Target, a cupin from Nitrosopumilales: MAAGVLVLQPGEEDTQEPHDSDEVYFIIQGNGFLKIKNKDYQISENTMYFVEKKAPHFFYGNSKELIVLYFFSGSDS

Starting binder, a nanobody: QVQLVESGGGSVQPGGSLRLSCVVSGYISGIYLIGWFRQVPGKGLEWVSGIIWRGDNTYYADSVKGRFTISQDNAKNTVYLQMNSLKPEDTAMYYCAALKATSSRGDAADYWGKGTQVTVSS

In silico complex, binder last:
């Protein structure tokens, strides 16, 4: 199990690359959108978003500091 | 290496209180947030609460707002989770984790405690 925090200031670009594992994002604070493949989802605080492995995605459009918890399962062996 | 040690778990009746502690030791540079997570066997990991490491900003999942309070004692490198008005659905293994921040990548800091069990039942 691995976890981290994504912190984006307004106007800062999320340049993350797709991951080999399924990911869960939990919005701790902020606003904006999460793009997954060809669809955009307006994000809400205290809401989870699941992103399947290898799906291109990024956060954008936040007007205040965006703090997102992310976590995924890594290979154990 | 960063080490985290949880304590304070136990069994309590609904409506009761427990205070969890997470002692952070070792090389602690680069930590952005200490978070509490919980897991029921066979279920996914759930974020509970977080505090900016050596800062004042605190965050809570909606399921615990108003009942749980996260705090820290910087002199002891310890983060506390005061859990009040406990409910059976709060039963879980509670983990603390030290998380690094990134602006563009999903790099993860894999610093987790071994967990402390909280059981709420009559």
């Amino acid at each position: 199990m691995a976890a981290g925090v994504l912190v984006l200031q307004p106007g800062e670009e999320d340049t993350q690359e797709p991951h080999d594992s399924d990911e869960v994002y939990f919005i701790i604070q902020g606003n904006g959108f999460l793009k997954i493949k060809n669809k955009d989802y307006q994000i809400s605080e205290n809401t989870m978003y699941f992103v399947e492995k290898k799906a291109p995605h990024f956060f954008y459009g936040n007007s205040k500091e965006l703090i997102v918890l992310y976590f995924f399962s890594g290979s154990d062996s | 290496q960063v080490q985290l040690v949880e304590s304070g778990g136990g069994s309590v009746q609904p409506g009761g209180s427990l205070r969890l502690s997470c002692v952070v030791s070792g090389y602690i540079s680069g930590i952005y947030l200490i978070g509490w997570f919980r897991q029921v066997p066979g279920k996914g990991l759930e974020w509970v609460s977080g505090i900016i490491w050596r800062g004042d900003n605190t965050y809570y999942a909606d399921s615990v707002k108003g009942r749980f309070t996260i705090s820290q004692d910087n002199a002891k490198n310890t983060v506390y989770l005061q859990m009040n008005s406990l409910k059976p659905e709060d039963t879980a293994m509670y983990y603390c984790a030290a998380l690094k921040a990134t602006s563009s990548r999903g790099d993860a800091a894999d610093y987790w405690g071994k967990g402390t069990q909280v059981t709420v039942s009559s």

The site centres on the target's N-terminal strand. The binder's CDR3 loop pairs backbone to backbone with target A3, V5 and V7, while framework W47 rests against target F26, I28 and L69. Numbering runs sequentially along each chain, without an antibody scheme. All structures and binding changes here are computed, not measured in the lab.

## Step 1: Y59M+T102F+D110L

If Y59M+T102F+D110L is introduced, binding is predicted to weaken. In the starting binder, CDR2 Y59 lies against target I28 and Q29, CDR3 T102 pairs with the backbone of target V5 and V7, and D110 grazes target M1 and A2. The variant cannot be placed reliably, and no single replacement can be blamed. The starting design remains the incumbent, the best so far.

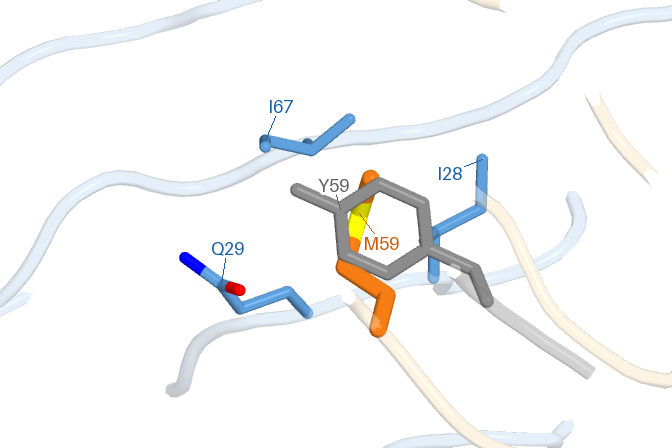
Y59M beside target I28, Q29 and I67, with the old side chain gray, the new one orange and target residues blue. Throughout, dashed lines are the polar contacts of just the one model drawn; a bond that most other predictions lack is treated as absent in the text.

## Step 2: A109E

The predicted verdict on A109E is improved binding. This CDR3 position gives up its backbone hydrogen bond with target A3, yet binder Y59 gains contact with target I67, and binder R105 with target E23. The glutamate itself touches little, so the benefit may come from a shift in the loop. A109E is carried forward.

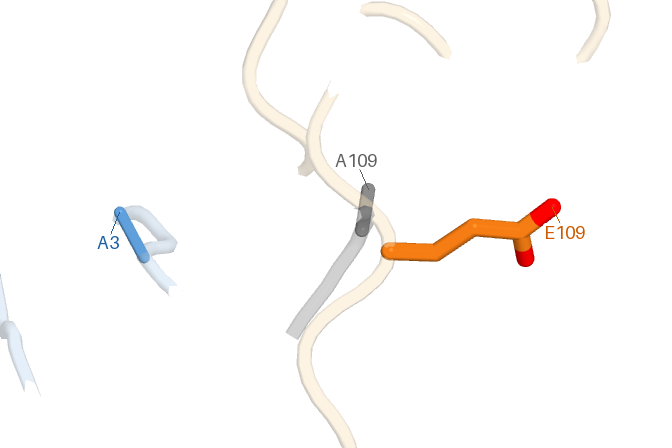
A109E beside target A3.

## Step 3: K100I

What K100I does is reduce predicted binding. In CDR3, K100 makes a backbone hydrogen bond with target V5, which isoleucine only brushes. Binder W47 and Y59 also lose contacts, though W47 and Y32 find new ones. Branching close to the backbone may disturb the strand pairing here. The incumbent stays.

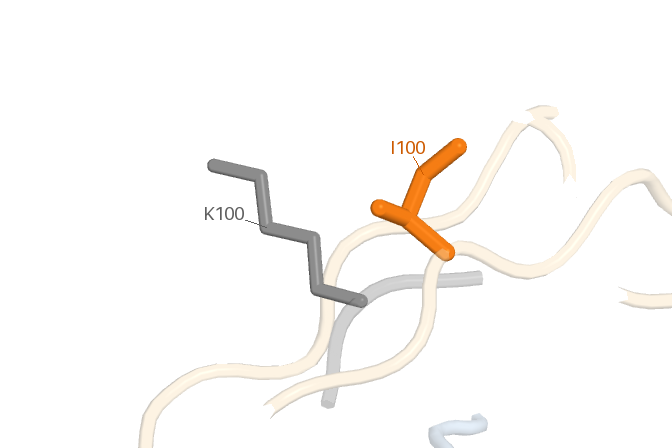
K100I, with no target residue near enough to draw.

## Step 4: R105Q

R105Q probably makes no real difference to modelled binding. The CDR3 arginine contacts target Q16, H19, Y70 and F72 and forms salt bridges with E23 and D76. Glutamine still lies against target H19, E23 and F72 without those bridges, suggesting that the charge brings little net benefit. The replacement is not kept.

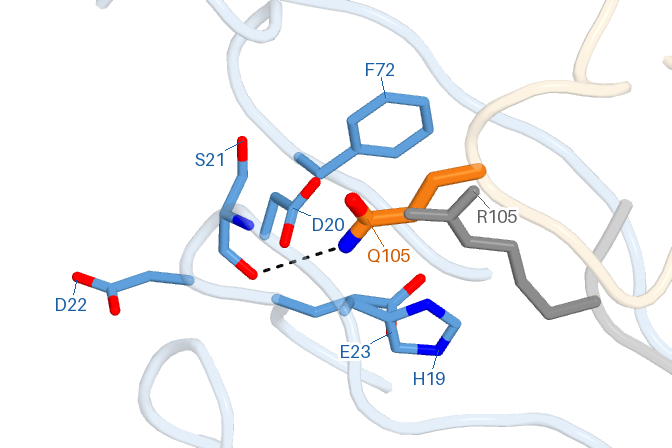
R105Q near target H19, E23 and F72, with the old binder laid onto the new pose.

## Step 5: L99Y

The binder bearing L99Y is predicted to engage the target far less tightly than the incumbent does. L99, at the start of CDR3, sits against target A3 and V5. With tyrosine, no dependable binding arrangement emerges, perhaps because the longer, hydroxyl-bearing ring cannot fit against this nonpolar stretch. Leucine stays.

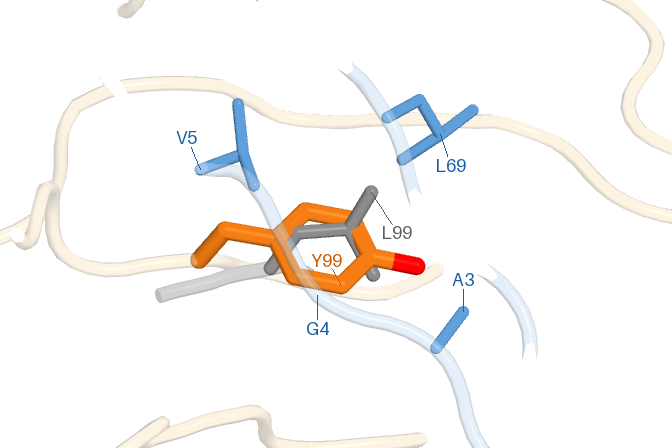
L99Y beside target A3, G4, V5 and L69.

## Step 6: A108S

The computed binding change for A108S is an increase. The CDR3 alanine touches target A2, A3 and F72, whereas serine hydrogen-bonds to target Y70. Binder L45 gains a backbone bond with target S73 and binder F37 reaches target A3, while some contacts with target V7, I28 and Q29 disappear. A small polar residue seems to let the binder settle differently. A108S joins the incumbent.

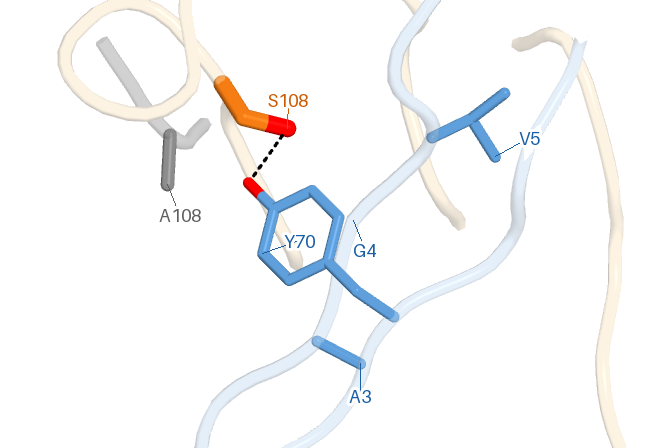
A108S near target A3, G4, V5 and Y70, with the old binder laid onto the new pose.

## Step 7: S103K+R105V+D110G

If S103K+R105V+D110G is introduced into CDR3, binding is expected to improve. Where S103 hardly reaches the target, lysine forms a salt bridge with target E12 and a hydrogen bond to the V7 backbone. Binder R105, by now resting only on target Y70, gives way to a valine nestled among L6, Q16, H19, Y25, Y70 and F72.

Glycine loses the hydrogen bond from binder D110 to target A3, but binder K100 and G106 gain backbone bonds to target V5 and Y70, respectively. Charge pairing and nonpolar burial could both help, though this step cannot separate them. All three replacements are carried forward.

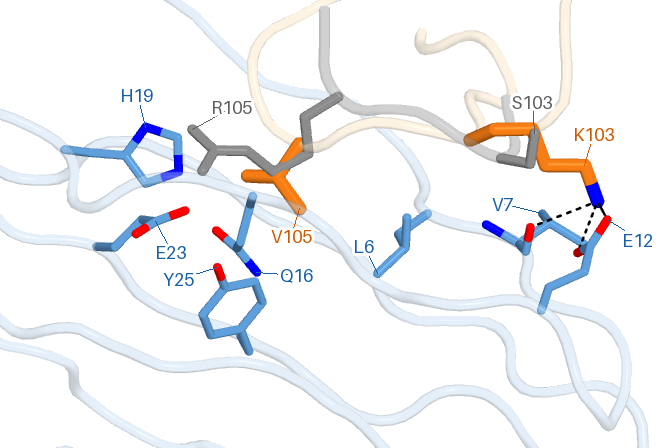
R105V and S103K among target L6, V7, E12, Q16, H19, E23 and Y25.

## Step 8: L99K

For L99K, the predicted verdict is much worse binding. Binder L99 now contacts target A3, G4, V5 and L69, and the lysine variant has no trustworthy placement. Burying a charge in that nonpolar patch is a likely cost. Together with the tyrosine result, this points to a need for a moderately sized hydrophobic residue. The incumbent stands.

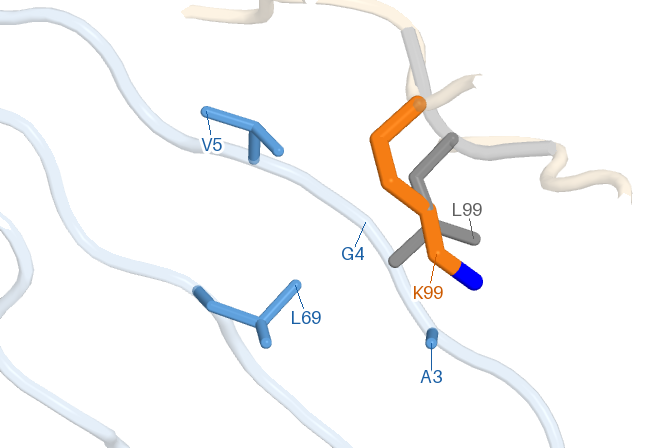
L99K beside target A3, G4, V5 and L69.

## Step 9: E109Y

What E109Y does is sharply reduce modelled binding. Binder E109 leans on target A2, and with tyrosine the complex becomes uncertain. That modest contact does not explain so large a loss, although a ring might crowd the target's N-terminus. Glutamate is retained.

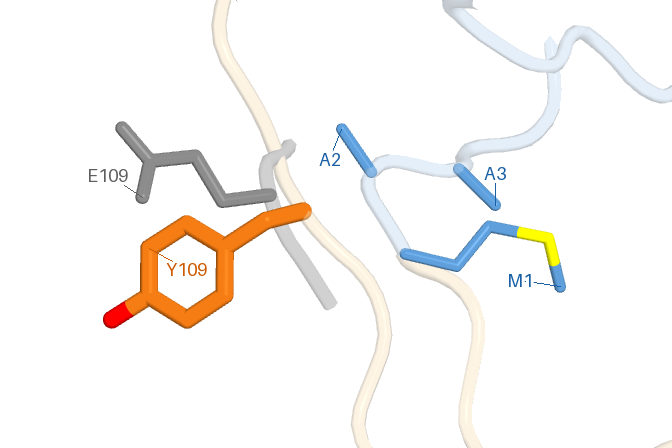
E109Y beside target M1, A2 and A3.

## Step 10: Y32M+L33F+Y59H

Y32M+L33F+Y59H probably impairs binding, and the predicted loss is large. In CDR1, M32 keeps target V5 but trades I67 for V7, and F33 presses on target I28 and L69, where leucine made little contact. In CDR2, H59 keeps target F26, leaves I28 and hydrogen-bonds to N46.

Elsewhere, binder K100, S108 and W112 lose their hydrogen bonds to target V5, Y70 and M1, respectively. The new contacts may come at the expense of how CDR3 sits, but no replacement is tested alone. All three are dropped.

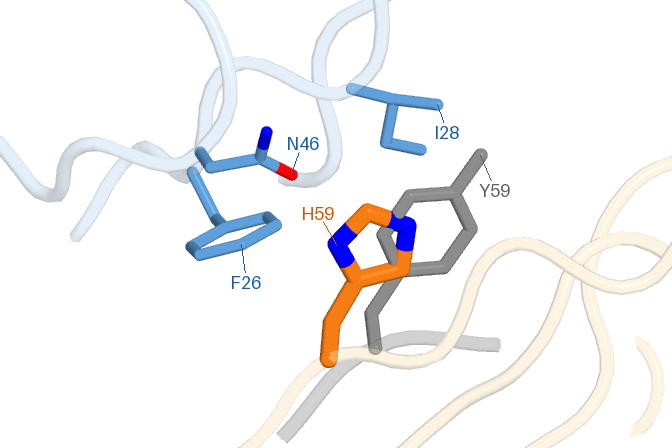
Y59H beside target F26, I28 and N46.

## Step 11: S108P

The binder bearing S108P is predicted to hold the target far less tightly than the incumbent does. Serine's backbone hydrogen bond to target Y70 gives way to nonpolar contacts with A2, A3 and F72, and binder W47, Y59 and L99 each lose contact elsewhere. Proline lacks an amide hydrogen and restricts the backbone, either of which could account for the loss. Serine stays.

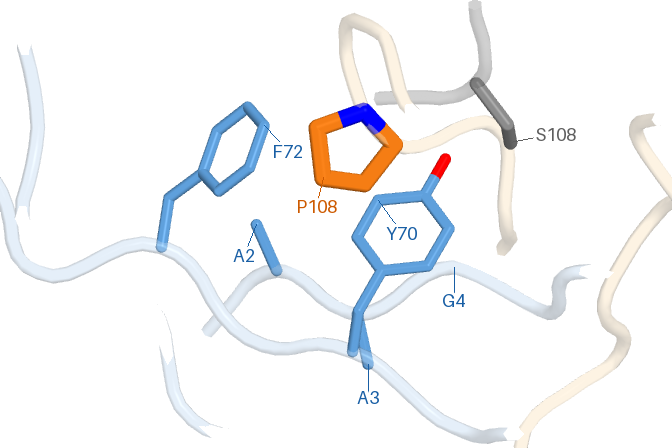
S108P among target A2, A3, G4, Y70 and F72.

## Step 12: V105R

The computed binding change for V105R is a decrease. Restoring arginine adds a hydrogen bond to target H19 and a salt bridge with E23, but gives up target L6, Q16 and Y25. Binder K103 also loses its bond to the target V7 backbone. This reversal isolates one part of step 7 and suggests that compact nonpolar filling suits the pocket better than charge pairing. Valine is retained.

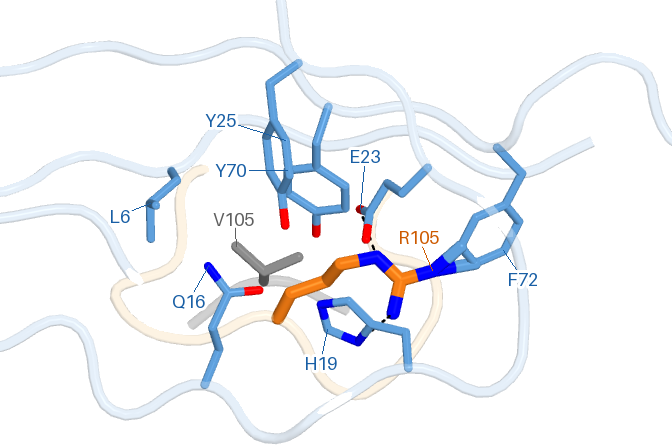
V105R among target L6, Q16, H19, E23, Y25, Y70 and F72.

## Step 13: V105P

If V105P is introduced, binding is expected to weaken. Proline preserves valine's contacts with target L6, Q16, Y25 and Y70 but misses H19 and F72. Being small and nonpolar is apparently not enough, and valine's branched shape may fill the pocket more completely. The incumbent is unchanged.

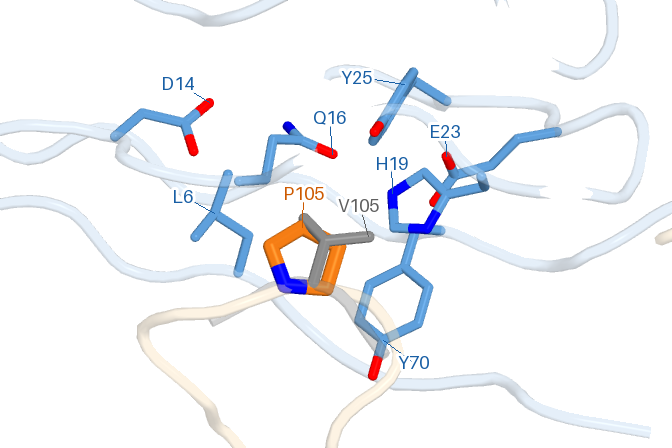
V105P near target L6, Q16, H19, Y25 and Y70.

## Step 14: T102V+S108Y+G110L

The predicted verdict on T102V+S108Y+G110L is much weaker binding. In the incumbent's CDR3, T102 pairs with target V5 and V7, S108 bonds to target Y70, and G110 skims target A3. The variant finds no convincing fit. Added bulk at binder positions 108 and 110 could obstruct close approach, though losing the threonine hydroxyl may also matter. None is kept.

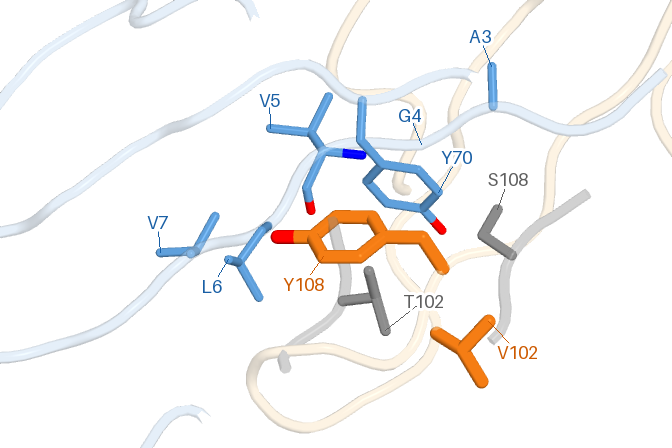
T102V and S108Y near target A3 to V7 and Y70, with the variant laid onto the earlier design's pose.

## Step 15: A101F+G106L+S108I

What A101F+G106L+S108I does is greatly reduce predicted binding. Beforehand, binder A101 lightly touches target V5 and V7, while G106 and S108 both bond through their backbones to target Y70. Afterwards, the placement is too uncertain to read. Larger side chains may prevent CDR3 from folding around that tyrosine, but their separate effects are unknown. The incumbent stays.

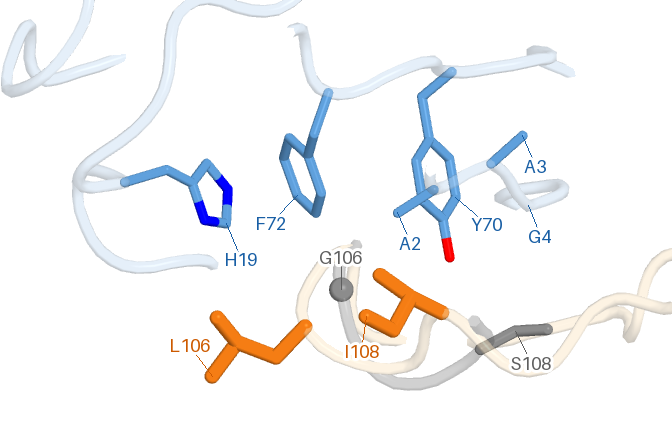
S108I and G106L near target A2, A3, G4, H19, Y70 and F72.

## Step 16: K100F

K100F probably improves binding, according to the prediction. Phenylalanine keeps the same backbone hydrogen bond with target V5 and adds no contact, so the contacts do not explain the gain. Since isoleucine fares worse here in an earlier design, hydrophobicity alone is an unlikely reason. The ring may instead support the loop's shape. K100F is carried forward.

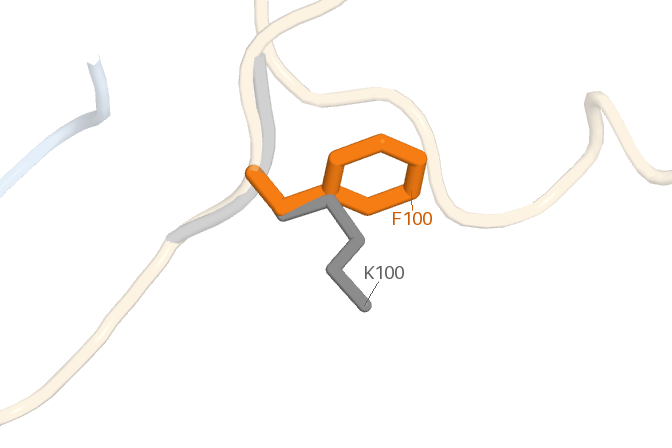
K100F, with no target residue close enough to show.

## Step 17: I28T

The binder bearing I28T is predicted to engage the target about as tightly as the incumbent does. This is the binder's own I28, in CDR1. Neither isoleucine nor threonine makes a consistent target contact, which fits the unchanged outcome. The replacement is not kept.

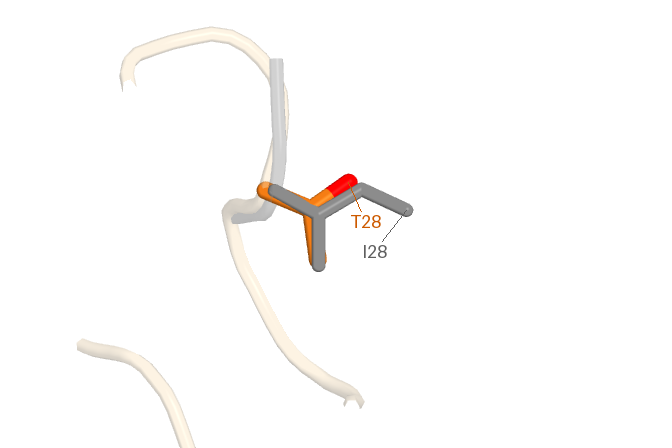
Binder I28T, with no target residue near enough to draw.

## The resulting design

The best design carries K100F+S103K+R105V+A108S+A109E+D110G. Its predicted binding is far better than that of the start, and its interface is modelled with confidence.

Final sequence: QVQLVESGGGSVQPGGSLRLSCVVSGYISGIYLIGWFRQVPGKGLEWVSGIIWRGDNTYYADSVKGRFTISQDNAKNTVYLQMNSLKPEDTAMYYCAALFATKSVGDSEGYWGKGTQVTVSS

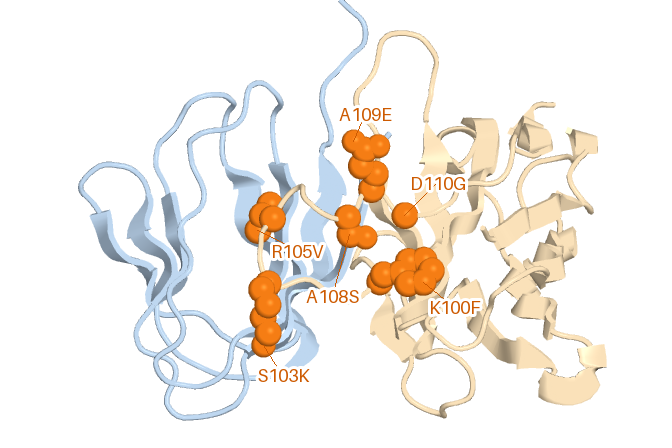
The whole final complex, with the target pale blue, the binder pale orange and side chains that differ from the start as orange spheres.

## What this target wants

The predictions favor a CDR3 that lies closely along the target's N-terminal strand. Binder F100 and T102 pair through their backbones with target V5, T102 also with V7, and E109 and G110 with A3. Small residues at binder positions 106 and 108 suit the backbone bonds to target Y70, with serine preferred at 108.

Among the binder's side chains, the favored choices are leucine at 99 against target A3, G4 and L69, and valine at 105 in the pocket lined by target L6, Y25, Y70 and F72. Phenylalanine at 100 and glutamate at 109 help for less evident reasons. Lysine at 103 complements target E12, although its contribution is never isolated. Around the loop, binder Y32, F37, L45, W47, Y59 and W112 supply a broad, largely aromatic surface for nonpolar target residues.

The predictions argue against lysine or tyrosine at binder position 99, isoleucine at 100, arginine at 105, proline at 105 or 108, and tyrosine at 109. They also disfavor enlarging several small CDR3 residues at once, or gaining side-chain contacts at the cost of the loop's backbone hydrogen bonds to target V5 and Y70.